Binder design against a gammaproteobacterial integrating conjugative element protein

The target is an integrating conjugative element protein from Gammaproteobacteria.

Target sequence: MGCALLAAAGSAAAQVEVFTVAGAPVTHVPDGVDVIEIDKPARLDKQLSEGLPRDKAAAAKAVQKRLSGFKQAYGSAYDGLLRAWRLGVERVPAVVVDGQYVVYGQPDVKAAVAEIRNAQEDGS

Starting minibinder: MSKLNIIKKKLDDDYYSVEDIIDELADGISDNLMDALQEYISSEDGESLSSGEKEMIEIIEERKNR

Computed backbone of the complex, before any changes:
């Protein structure tokens, strides 16, 4: 009976999140890692506001029409900003691991993750 | 109540304050657009927005009105 519990240590998989802006690119981003540009809401709002009528009801209708084409991207951009806010991210670029550990100002994501992992190993 | 443990902070290169980014977003959003977004959030189509999206827009509105 091969009842070996190969319960993979998948529950210990690291969660890596990267926060930046378009003008501060990051490098060496591991597969499956989200890169969140927290200046994207402002860029999309600029697109939404171009040429809006002064009439309130007409402006609302125009925004609804414009959003029908990129509702998902718009929502994701604002979710990303909220995520940074709720985590307490102070500055970008930032690499956050497990929602607990951060490296600021290291645009090489693989290097930032290694710095965090090394610090965690020292505290084990 | 999330408090990040800062492993390393490299401050001598380009970096952008999250508070400044939020302030710039709030300053850059027109009254007309903010009103339109609030109307959209209340609409049938806006029901598909996540609670997080709505919350962040409300935070921005509060920041704008400070």
């Amino acid at each position: 009976m091969g009842c070996a519990l190969l319960a993979a240590a998948g529950s210990a998989a690291a969660q890596v999140e990267v926060f930046t802006v378009a003008g501060a690119p990051v490098t060496h981003v591991p597969d499956g890692v989200d890169v969140i540009e927290i200046d994207k809401p402002a860029r999309l709002d600029k697109q939404l506001s171009e040429g809006l009528p002064r009439d309130k009801a007409a402006a609302a209708k125009a925004v609804q029409k414009r959003l029908s084409g990129f509702k998902q991207a718009y929502g994701s951009a604002y979710d990303g900003l909220l995520r940074a806010w709720r985590l307490g991210v102070e500055r970008v670029p930032a690499v956050v691991v497990d929602g607990q550990y951060v490296v600021y100002g290291q645009p090489d994501v693989k290097a930032a993750v290694a710095e965090i992992r090394n610090a965690q190993e020292d505290g084990s | 109540m999330s408090k990040l443990n800062i492993i390393k902070k490299k401050l001598d290169d380009d970096y952008y304050s999250v508070e400044d980014i939020i302030d710039e977003l709030a300053d850059g959003i027109s009254d007309n657009l903010m009103d339109a977004l609030q109307e959209y959030i209340s609409s049938e189509d806006g029901e598909s927005l996540s609670s997080g999206e709505k919350e962040m827009i409300e935070i921005i509105e509060e920041r704008k009105n400070r």

All structures and binding outcomes here are computed, not measured.

Trial 1 changes the starting binder, our first template: L to M at position 4, N to F at 5, V to E at 18 and S to N at 50. L4 sits among target L87, V89, V96 and V102, N5 touches target Y101, V18 meets target I38 and E90, and S50 hydrogen-bonds to target D79. The variant is predicted to perform far worse. Positions 4 and 5 keep their partners, but N50 lets go, and E18 loses I38 and the backbone bond to E90. Putting charge in a hydrophobic spot probably contributes.

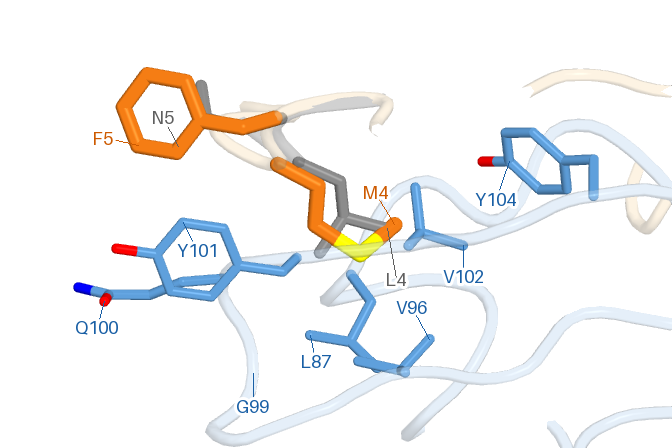
L to M at position 4 and N to F at 5, old side chains gray and new orange, with target residues including L87, Y101 and V102 in blue. These views use one predicted model apiece and draw its polar contacts as dashes; the text goes by what most predictions agree on, which may be fewer bonds.

Trial 2 makes E to N at position 53, which touches target G75 and D79. The modelled binder holds about as tightly as the template, which stays. N53 replaces a like-charge pairing with a hydrogen bond to D79, without evident benefit.

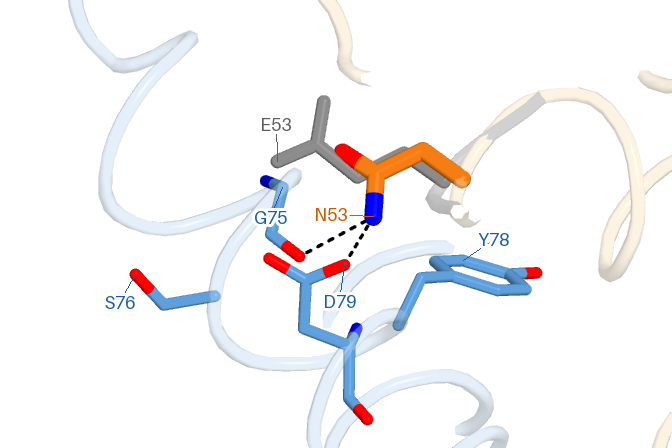
E to N at position 53, with target G75 and D79.

Trial 3 combines L to F at position 4, I to M at 7, Y to E at 16 and I to F at 21. The originals touch target V89, I116, V21 and I38, respectively. Think of this as a predicted downgrade. F4 loses V89, E16 loses V21, and binder K8 loses its bonds to target Y104 and E115, suggesting a disturbed N-terminal stretch.

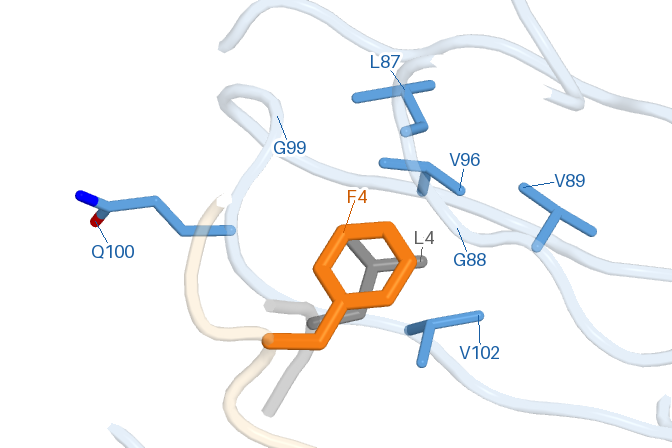
L to F at position 4, with target L87, V89 and V102.

Trial 4 tries S to P at position 17, E to V at 19, L to P at 49 and I to V at 57. S17 and L49 only graze the target, while E19 touches its W85 and I57 its Y78. With these in place, the binder roughly matches the template in prediction and is set aside. V57 loses Y78, but binder I60 picks it up, perhaps compensating.

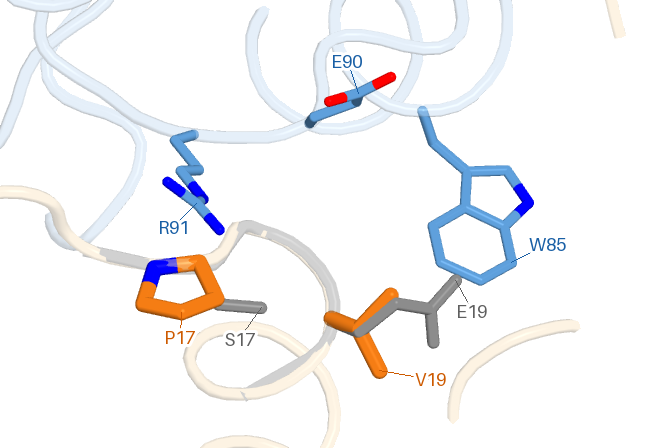
S to P at position 17 and E to V at 19, with target W85, E90 and R91.

Trial 5 makes K to L at position 8, a salt-bridge partner of target E115. Predicted performance is on par, so K8 stays. Leucine drops the bridge but keeps the backbone bond to target Y104, so the charge seems dispensable.

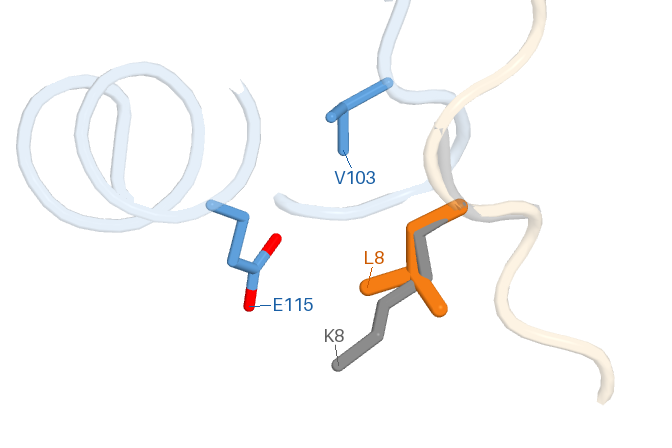
K to L at position 8, with target V103 and E115.

Trial 6 makes L to H at position 25, which rests against target P41, A42 and Y78. This binder is predicted to engage more tightly and becomes the template. Histidine keeps those contacts and adds hydrogen bonds to target D45 and Y78, likely satisfying polar groups that leucine cannot.

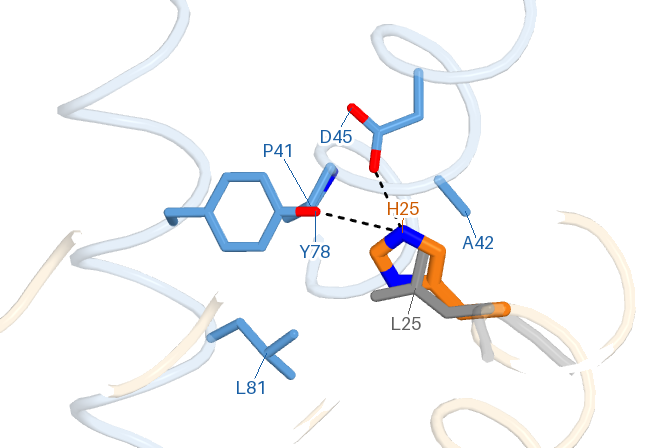
L to H at position 25, with target P41, D45 and Y78.

Trial 7 combines I to V at position 6, D to E at 35, M to R at 56 and I to Q at 59. I6 touches target V102, D35 pairs with target K56, M56 spans target Y78, L81, L82 and W85, and I59 also meets W85. The set is a large predicted downgrade. R56 retains only Y78 while the others keep their partners, so arginine probably suits this hydrophobic patch poorly.

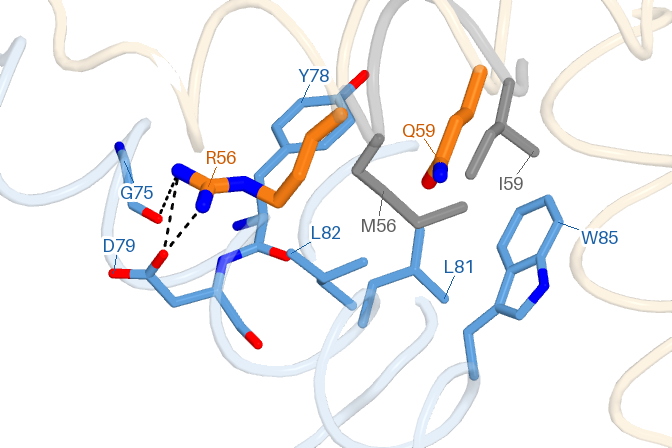
M to R at position 56 and I to Q at 59, with target Y78, L82 and W85.

Trial 8 tries E to S at position 19, H to Y at 25, S to T at 50 and I to T at 59. E19 and S50 make only glancing contact, H25 bonds to target D45 and Y78, and I59 touches target W85. The modelled binder falls far short of the template. Y25 makes neither hydrogen bond and the other three lack steady contact; both losses may matter.

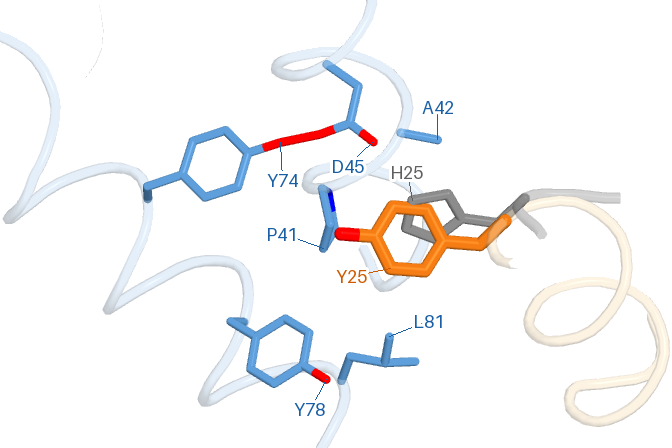
H to Y at position 25, with target D45, Y78 and L81.

Trial 9 makes L to M at position 4, D to H at 13, L to F at 37 and R to L at 63. L4 occupies its hydrophobic cluster, D13 has no steady partner, L37 touches target Y74, and R63 brushes target W85. Predicted performance is far worse. F37 trades Y74 for target L48 and V63, but the other three gain contacts, leaving no clear explanation.

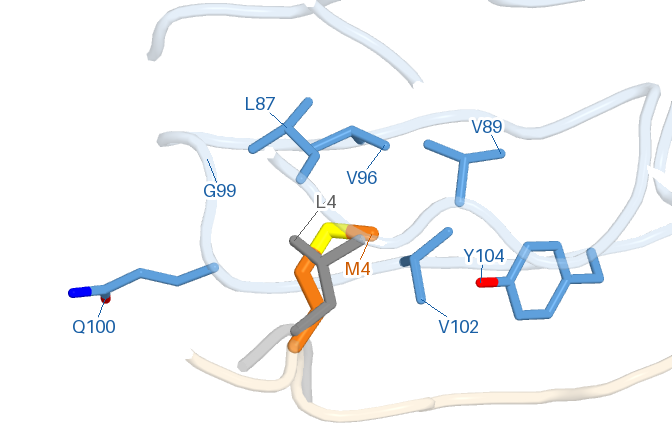
L to M at position 4, with target L87, V89 and V96.

Trial 10 combines M to Q at position 1, Y to T at 15, Y to I at 16 and S to E at 51. Only Y16 has steady contacts, with target V21, A24 and V92. The binder is expected to hold more tightly and becomes the template. I16 keeps just the backbone bond to V92, while T15 hydrogen-bonds to target R91 and binder D12 forms a salt bridge with it. Engaging that arginine plausibly helps.

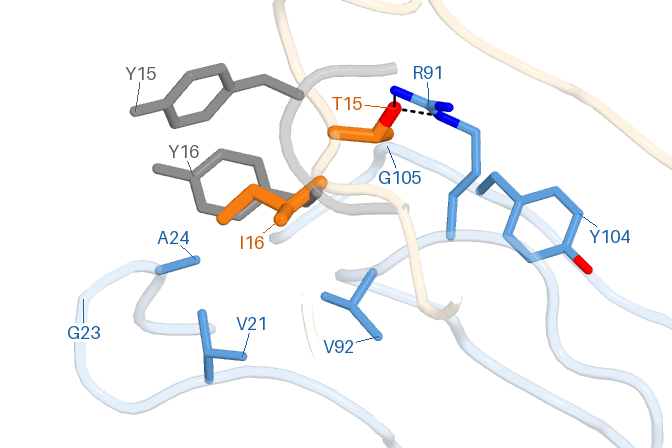
Y to T at position 15 and Y to I at 16, with target R91 and V92.

Trial 11 tries K to A at position 9, I to T at 22, N to I at 32 and L to A at 49. K9 pairs with target E90, I22 touches target W85, N32 bonds to the backbone of target P53, and L49 skims the surface. Think of this as a predicted upgrade, and the new template. A9 gives up the salt bridge, but I32 lies against target K56, A59, A60 and V63. Covering that largely nonpolar surface may help, though no change is isolated.

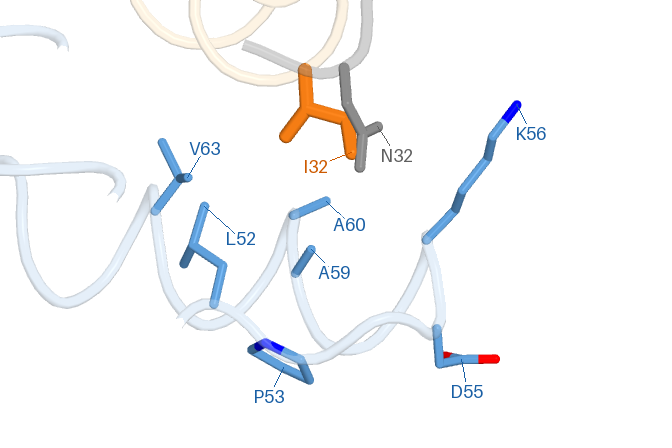
N to I at position 32, with target A59, A60 and V63.

Trial 12 makes G to S at position 52, whose backbone bonds to target D79. With serine in place, the modelled binder underperforms the template. S52 still hydrogen-bonds to D79 and now presses against it, so there may be little room for a side chain.

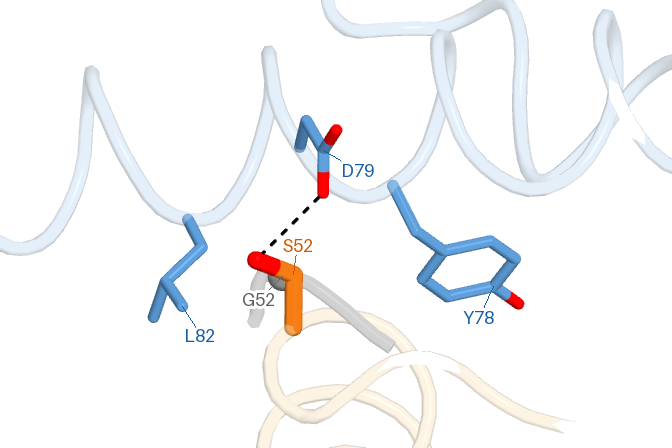
G to S at position 52, with target Y78, D79 and L82.

Trial 13 combines N to D at position 5, T to F at 22, I to L at 29 and M to F at 56. The originals touch target Y101, W85, D45 and the Y78 patch, respectively. The variant is predicted to perform worse. All four keep their partners, but binder I32 loses target A60 and V63, possibly because added bulk shifts the helices.

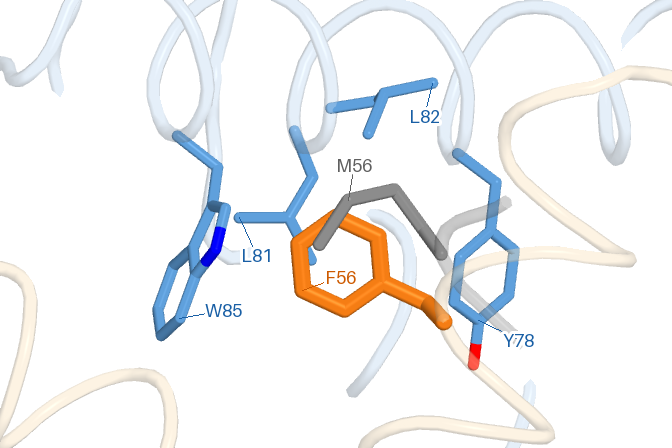
M to F at position 56, with target Y78, L81, L82 and W85.

Trial 14 makes I to Q at position 16, which bonds backbone to backbone with target V92. Computed binding is about as tight, and the template stays. The bond survives, as you would expect for one that needs no side chain.

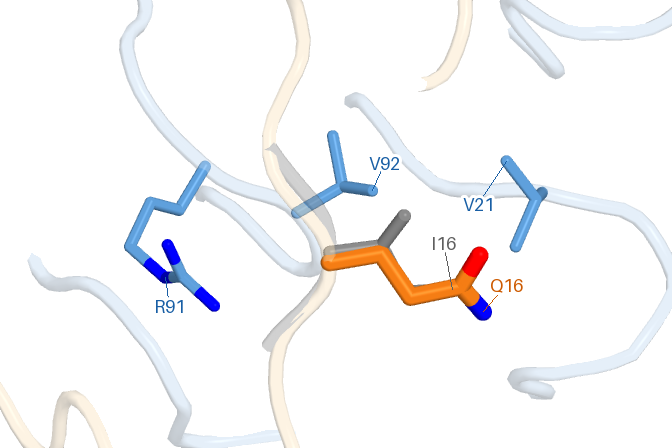
I to Q at position 16, with target V21, R91 and V92.

Trial 15 tries L to E at position 4, I to R at 16, I to Y at 21 and Y to I at 40. L4 fills its cluster, and the others meet target V92, I38 and L67, respectively. Count this as a large predicted downgrade. Those three keep their partners, but E4 loses all steady contact and binder N5 loses its backbone bond to target Q100. The hydrophobic cluster likely disfavors a carboxylate.

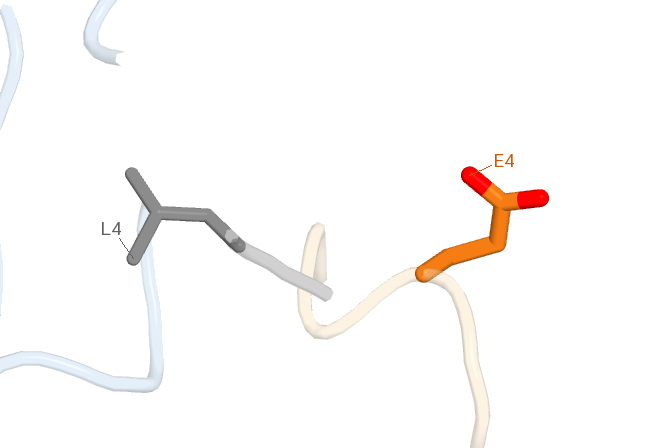
L to E at position 4, with the old binder laid onto the new pose and no target residue close enough to draw.

Trial 16 combines T to D at position 15, I to M at 16, E to M at 53 and I to T at 59. The originals meet target R91, V92, G75 and W85, respectively. The modelled binder roughly matches the template, which is retained. D15 loses the R91 hydrogen bonds while the others stay in contact, so those bonds may be dispensable or compensated.

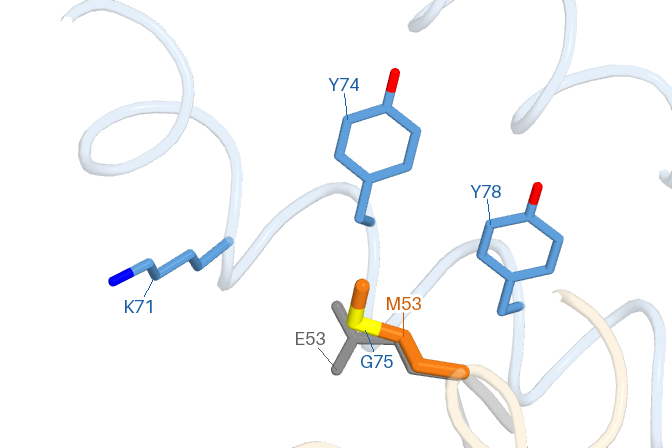
E to M at position 53, with target Y74, G75 and Y78.

Trial 17 makes I to R at position 32, which covers target K56, A59, A60 and V63. Predicted performance is on par, so I32 stays. Arginine instead bonds to the backbone of target L52 and P53, apparently an even trade.

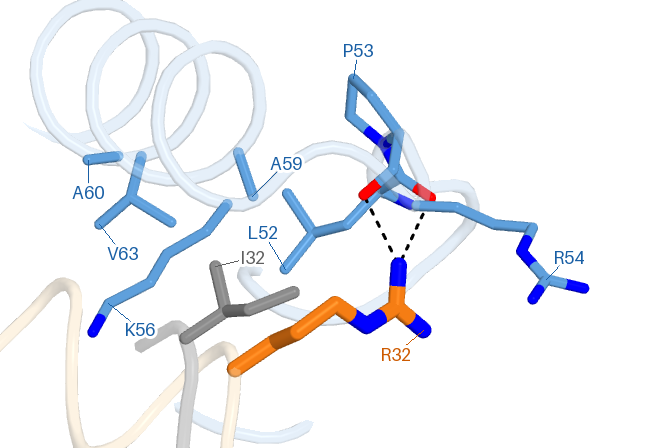
I to R at position 32, with target L52, P53 and V63.

The best design comes from trial 11, carries the changes of trials 6 and 10 as well, and is predicted to bind far better than the start: QSKLNIIKAKLDDDTISVEDITDEHADGISDILMDALQEYISSEDGESASEGEKEMIEIIEERKNR

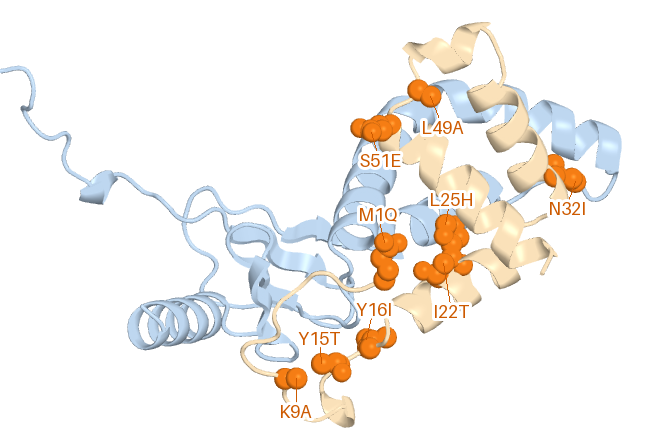
The final complex, target pale blue and binder pale orange, with side chains that differ from the start as orange spheres.

So what do the predictions favor? Keep binder positions 5 to 10 pairing with the target backbone at Q100, V102 and Y104, with leucine at 4 in the neighboring hydrophobic cluster. Every variant replacing L4 fares worse, though always alongside other changes. Keep valine at 18 and isoleucine at 21 against target I38. Position 16 works through its backbone and accepts isoleucine or glutamine.

Along the target's helices, the predictions favor histidine at binder position 25, beside target D45 and Y78, and glycine at 52, beside target D79; both rest on single changes. Methionine at 56 appears to suit the target's L81, L82 and W85. Position 32 accepts either isoleucine's packing or arginine's hydrogen bonds, and the charges at 8 and 53 look optional. On the weaker evidence of combined changes, avoid charge at 4, 18 and 56, and large aromatics at 21, 25 and 37.